The target was the acetolactate synthase small subunit from Lactobacillales: MLRLIQTKVVNKPGVLNRITQVILKPQYNIDTLTLTGTEDYDVSMITVGISFQNLAEAELLTKQLEKQVDVISATDITEKRFGKY

The starting binder was a nanobody (VHH) of 125 residues: QVQLQESGGGLVQAGGSLRLSCAASGRIRPNMNMGWYRQAPGKEREFVATILSPELKKYADSVKGRFTISRDNAKNTVYLQMNSLKPEDTAVYYCAASVDVAITISSVTMRNVYWGQGTQVTVSS

In silico complex, binder last:
Amino acid sequence: MLRLIQTKVVNKPGVLNRITQVILKPQYNIDTLTLTGTEDYDVSMITVGISFQNLAEAELLTKQLEKQVDVISATDITEKRFGKY
Amino acid sequence: QVQLQESGGGLVQAGGSLRLSCAASGRIRPNMNMGWYRQAPGKEREFVATILSPELKKYADSVKGRFTISRDNAKNTVYLQMNSLKPEDTAVYYCAASVDVAITISSVTMRNVYWGQGTQVTVSS
């Protein structure tokens, strides 16, 4: 199942590398990645689309991303993005 | 504002190698995506390579296995190592940078792109 996980990050060297390592080391595939700057020059949004076997895997990875240095928050936004009906 | 300066282009024989560099200056965001595009005479500008992290690089199919992109974050510089060059690789190579990028398995889309002036690469038979 595809989940969209959005991270809000501080713009420091190495934060993108840490996020990608957290996802790629357990061998998840990144189906999509969007990087967007914000009005706060020190903050960016990174949204990754990942296919999981089940929601428990998605919840675990989301929590691991939230624990990373310079990650302000990590949120599964799949229902918000696709749940407008 | 961001300024990009390419270097390392030139004339090389087929089968040869070149290394392109692109140094970024100005209001640089540390997470700014950087990459390379090229434009041959009479053709549209085409994607070549981009790097988001050492483990997340994307290449055009026409250059996979021959070109390698890398980045030195301390110098805000991206490199393109071009090996096994072919006459078809003849083009002006442009550095590109953006804070707005979308990457899928098959595509890379950048918005609000900063472009360098380009560096000529000519591959002779």

Residues are numbered sequentially along each chain, with no antibody numbering scheme. All structures here were predicted, and every gain or loss was computed from them rather than measured.

The site combined an exposed strand edge of the target, around L33 to G37, with a neighbouring helix carrying L16, N17, T20 and Q21. The binder's CDR3 lay along the strand, with V99, V101 and I103 making backbone hydrogen bonds to target G37, L35 and L33, respectively. CDR2 reached the helix, while CDR1 met the target loops around N11 and Y41.

## Step 1: D100L

In CDR3, D100L replaced an aspartate that hydrogen-bonded to the backbone of target G37. The modelled interface deteriorated, and the starting design remained the parent sequence, the best so far and the basis for the next edit. The variant could not be placed reliably, so the loss of a polar side chain beside the strand was only a possible cause.

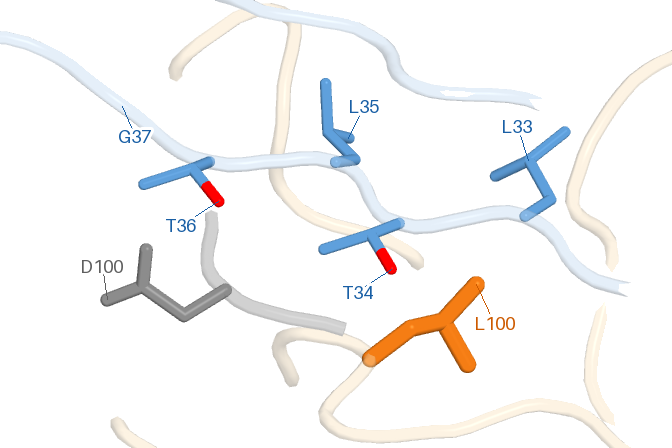
D100L overlaid on the parent's pose, with the old side chain in gray, the new one in orange and target L33 to G37 in blue. In every panel, a dashed line is a polar contact in that particular model; the text goes by what most predictions agree on, which may be fewer bonds.

## Step 2: L56Q

L56Q put an amide in place of a CDR2 leucine that grazed target T20, I30 and L33. This made the modelled interface poorer and was dropped. No dependable binding pose emerged, although glutamine may have been a poor match for those largely nonpolar neighbours.

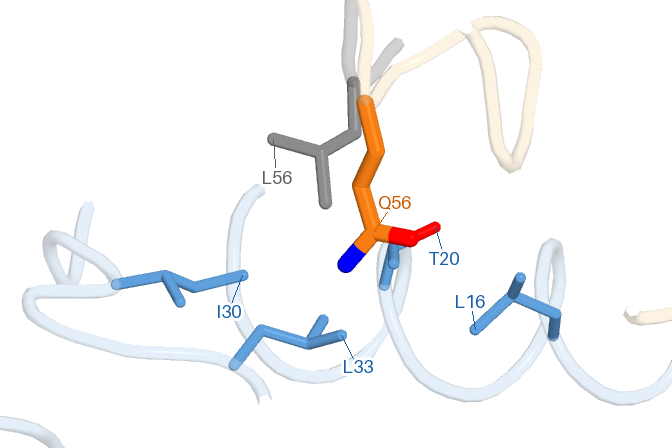
L56Q overlaid on the parent's pose, with target L16, T20, I30 and L33.

## Step 3: A102Y

Binder A102 sat between two strand-pairing residues, just within reach of target L33 and T34. A102Y left the modelled interface about the same and was not kept. The tyrosine rested against target T34, and binder N31 gained a hydrogen bond to target S44. There was apparently room for a ring, but little reward for filling it.

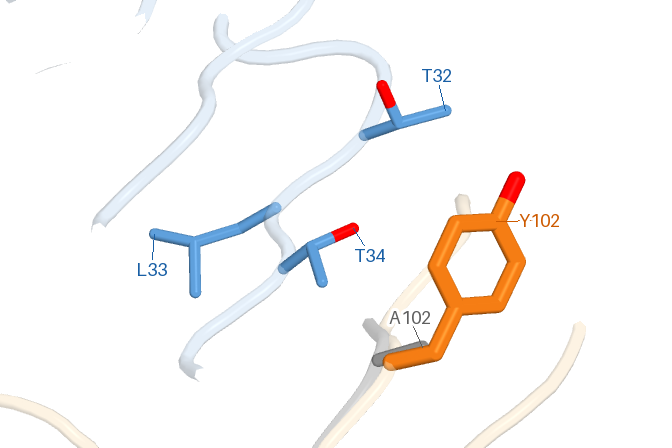
A102Y beside target T32, L33 and T34.

## Step 4: V99L

V99L lengthened a CDR3 residue that both lay against target G37 and paired with its backbone. The modelled interface held steady, and valine stayed. Leucine kept the backbone bond but lost the packing, while binder R29 gained a hydrogen bond to the backbone of target Y41 and binder P54 met target N17. These changes may have cancelled out.

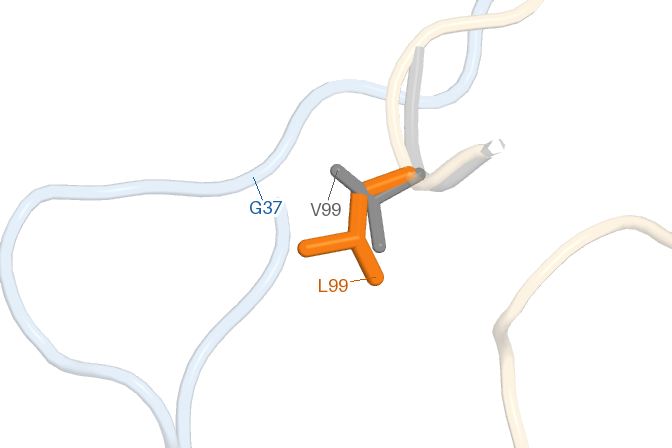
V99L next to target G37.

## Step 5: A102T

A102T gave a small, branched side chain with a hydroxyl to the position where alanine skimmed target L33 and T34. The modelled interface improved greatly, and this variant became the parent sequence.

The new threonine hydrogen-bonded to target T34. CDR2 also gained packing, with S53, P54 and L56 against target T20, N17 and L33, respectively. Since tyrosine had touched T34 without benefit, the likely advantage was a hydroxyl held at the right distance. Threonine's preference for extended backbone may also have steadied the strand pairing.

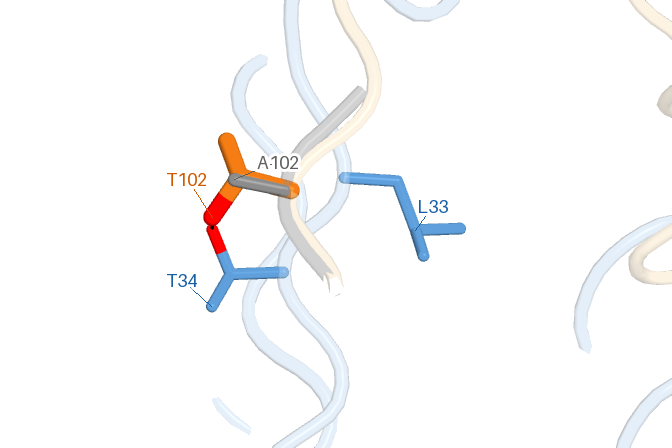
A102T with target L33 and T34.

## Step 6: D100M

In the new parent sequence, binder D100 still hydrogen-bonded to the backbone of target G37. With D100M the modelled interface deteriorated, so aspartate was retained. Methionine lost that bond and only brushed target L35 and T36. Binder N31 and L52 gained packing on target N11 and L35, while binder P30 left target P13. The added contacts apparently could not compensate for removing the aspartate.

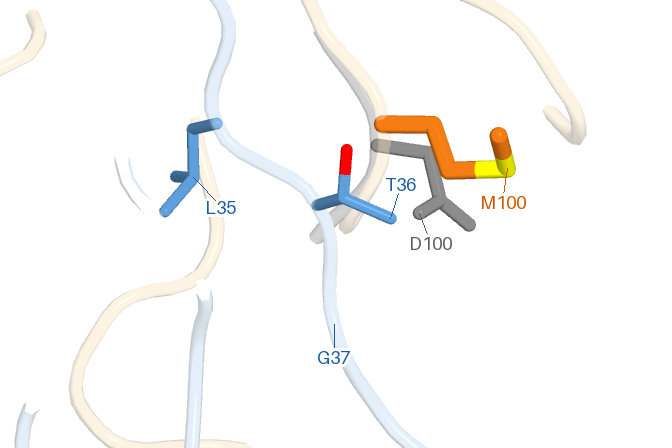
D100M alongside target L35, T36 and G37.

## Step 7: L52F

L52F introduced a ring where a CDR2 leucine lay against target L16 and L33. The modelled interface improved, and the edit joined A102T in the parent sequence.

Phenylalanine kept both contacts and also reached target T20, L35 and I46, spanning helix and sheet. Binder N31 and S53 gained packing on target N11 and L16, although S53 lost its packing on target N17, as did binder L56 on target L33. The ring probably filled this hydrophobic patch more completely than leucine had.

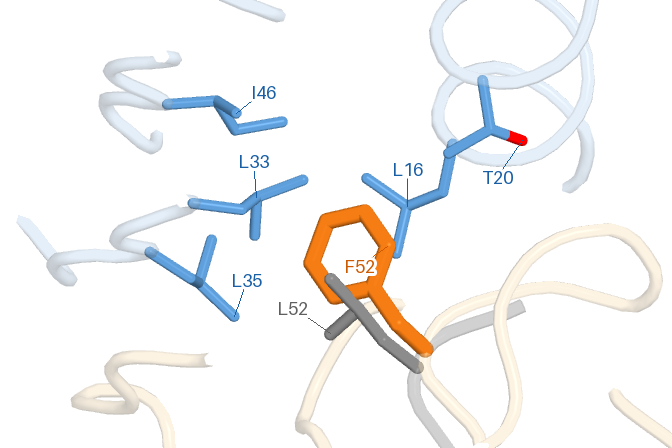
L52F among target L16, T20, L33, L35 and I46.

## Step 8: V101M

Binder V101 paired with the backbone of target L35 and packed against the same residue. V101M worsened the modelled interface and was set aside. Methionine preserved both interactions, so the contacts did not explain the result. One possibility was that β-branched valine held the strand conformation better.

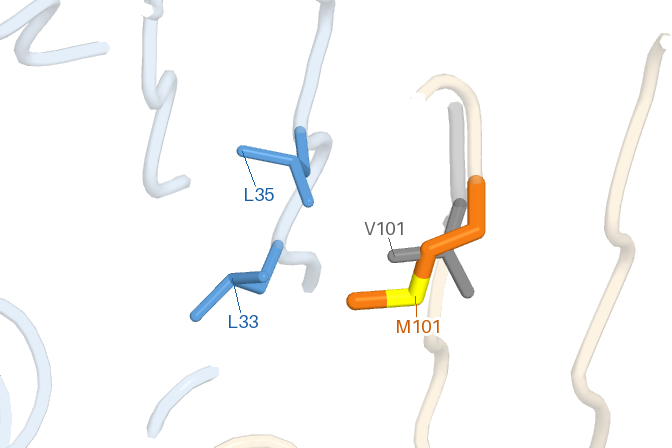
V101M near target L33 and L35.

## Step 9: R111W

Further along CDR3, R111W replaced an arginine in marginal contact with target T34 and L35. The modelled interface deteriorated sharply, and arginine stayed. Tryptophan found no consistent partner on the target, and binder S53 lost its packing on target L16. That seemed too little for so large an effect, suggesting that the arginine might have supported the loop's shape or contributed through its charge.

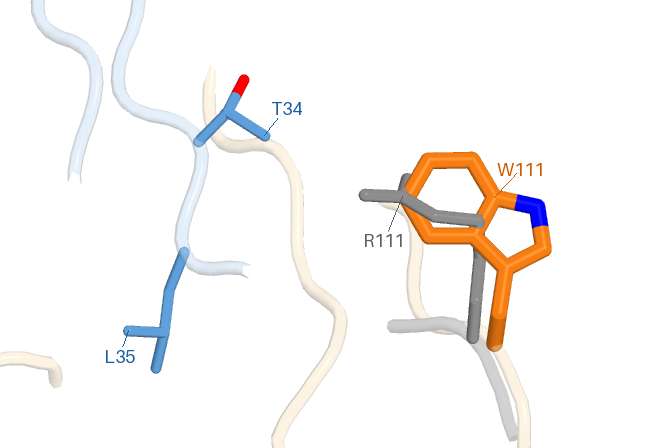
R111W with target T34 and L35.

## Step 10: I103E

I103E placed a carboxylate on the CDR3 residue whose backbone paired with target L33. A large deterioration of the modelled interface followed, and the edit was discarded. The pose was too uncertain for contacts to be read. Glutamate favors strands less than isoleucine does, and its charge may have been poorly accommodated near the target leucine.

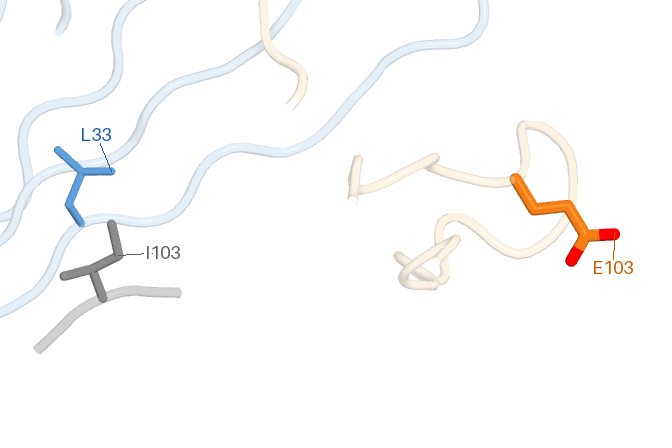
I103E overlaid on the parent's pose, beside target L33.

## Step 11: R27L

In CDR1, R27L removed the charge from a residue that lightly touched target Y41. The modelled interface was essentially unchanged, and the parent sequence stood. Leucine made the same glancing contact, so the charge probably mattered little here.

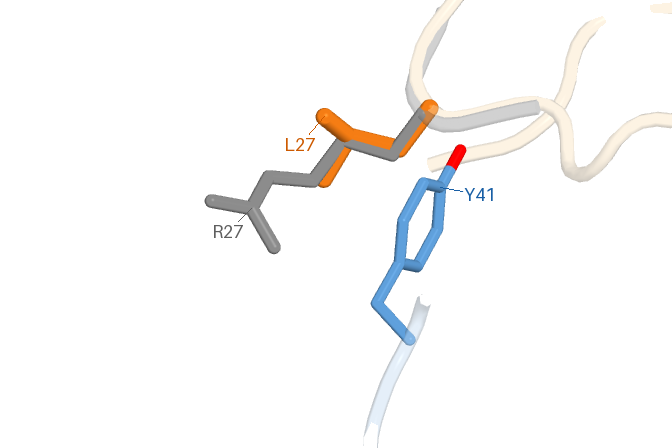
R27L near target Y41.

## Step 12: I28T

The adjacent binder residue, I28, had no persistent contact with the target. I28T made no appreciable difference to the modelled interface and was not carried forward. Threonine just reached target Y41, consistent with a position at the rim of the site.

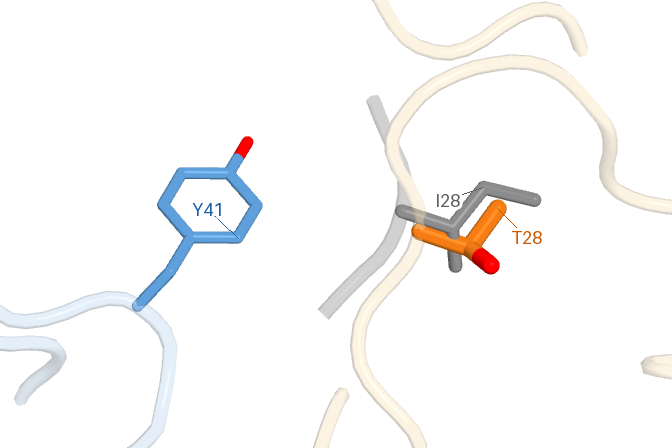
I28T and target Y41.

## Step 13: E55D

E55D shortened an acidic CDR2 side chain that rested against target Q21. The modelled interface came out about level, so glutamate remained. Aspartate formed a hydrogen bond to Q21, apparently trading one contact for another of similar worth.

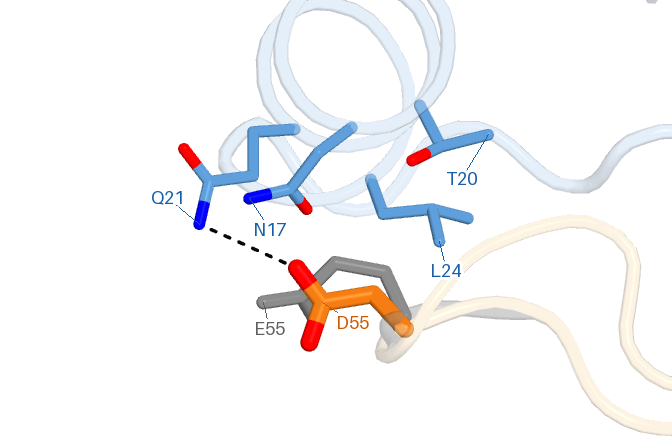
E55D with target N17, T20, Q21 and L24.

## Step 14: F52W

F52W enlarged the binder ring that contacted target L16, T20, L33, L35 and I46. The modelled interface deteriorated, and phenylalanine was kept. Tryptophan retained the hydrophobic partners and hydrogen-bonded to T20, but binder S53 lost both its own bond to T20 and its packing on target L16. The indole probably crowded its neighbour, which would make phenylalanine the best fit of the three sizes.

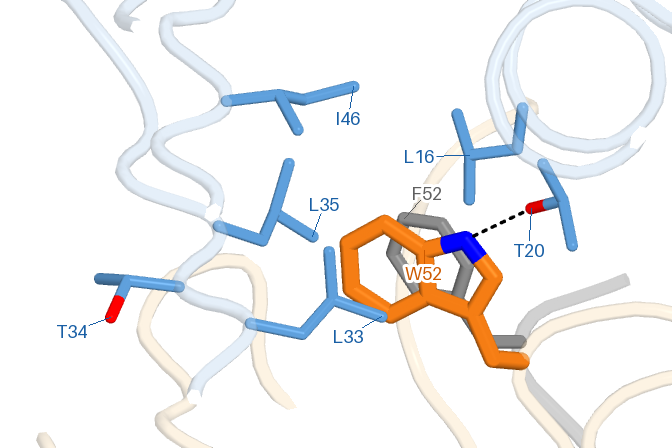
F52W among target L16, T20, L33, L35 and I46.

## Step 15: I105W

Just beyond the paired stretch of CDR3, I105 made faint contact with target I30 and D31. I105W gave a poorer modelled interface and was dropped. Tryptophan only grazed D31 and no longer reached I30. A large aromatic group presumably had little to gain beside an acidic residue.

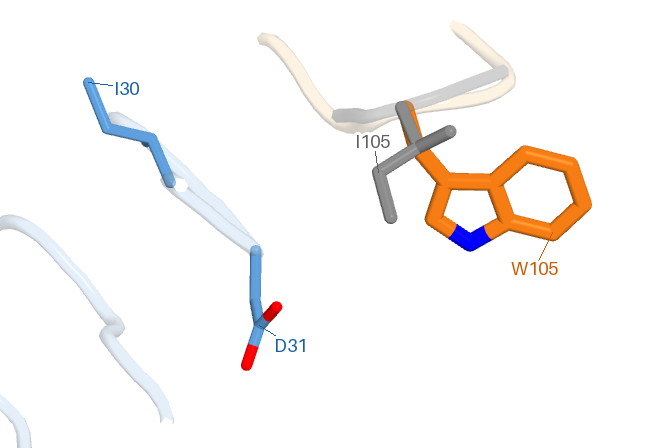
I105W beside target I30 and D31.

## Step 16: D100L

D100L was now made on the parent sequence carrying L52F/A102T, where the aspartate only brushed target L35 and T36. The modelled interface deteriorated, as in step 1, and the edit was not retained. This time leucine could be placed, lying against T36. Because this parent showed no bond from D100 to target G37, that bond could not be the whole explanation. Aspartate may also have helped through its charge or by shaping the loop.

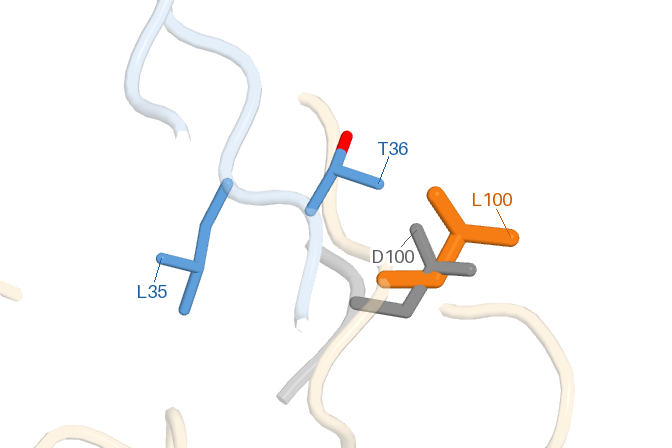
D100L with target L35 and T36.

## Step 17: I105R

I105R put a long, positively charged side chain where isoleucine skimmed target I30 and D31. The modelled interface improved, and the variant became the parent sequence. Arginine lay against D31 and formed a salt bridge with it. Given the result with tryptophan, complementary charge was a likelier cause than added size.

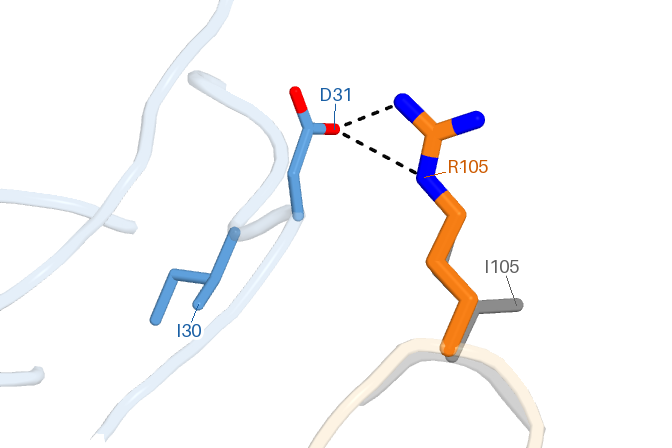
I105R beside target I30 and D31.

## The resulting design

The best design carried L52F/A102T/I105R, and its modelled interface was confidently predicted and much improved over the start: QVQLQESGGGLVQAGGSLRLSCAASGRIRPNMNMGWYRQAPGKEREFVATIFSPELKKYADSVKGRFTISRDNAKNTVYLQMNSLKPEDTAVYYCAASVDVTITRSSVTMRNVYWGQGTQVTVSS

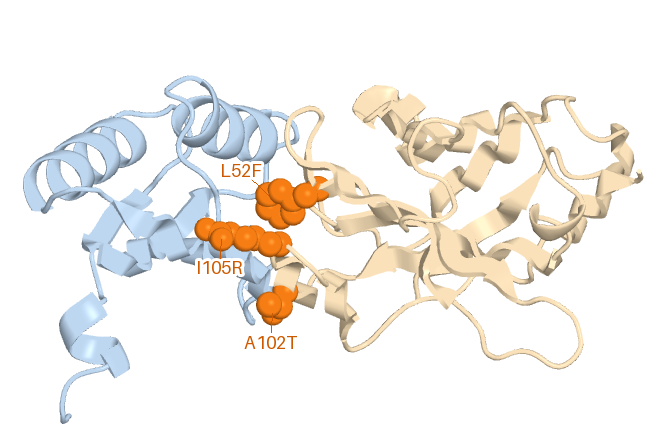
The whole final complex, with the target in pale blue, the binder in pale orange and the side chains of L52F/A102T/I105R as orange spheres.

The predictions favored a binder that paired CDR3 with the target's strand edge through the backbones of V99, V101 and I103. Along that stretch they preferred β-branched side chains at 101 to 103, especially a threonine at 102 able to hydrogen-bond to target T34. They also favored phenylalanine at binder position 52, filling the hydrophobic patch between helix and sheet while leaving S53 bonded to target T20, and a positive charge at 105 opposite target D31.

The edits tried at binder positions 27, 28, 55 and 99 were tolerated without predicted gain. The changes to avoid, by these predictions, were tryptophan at 52, 105 or 111, hydrophobic replacements for D100, methionine at 101, glutamine at 56 and glutamate at 103.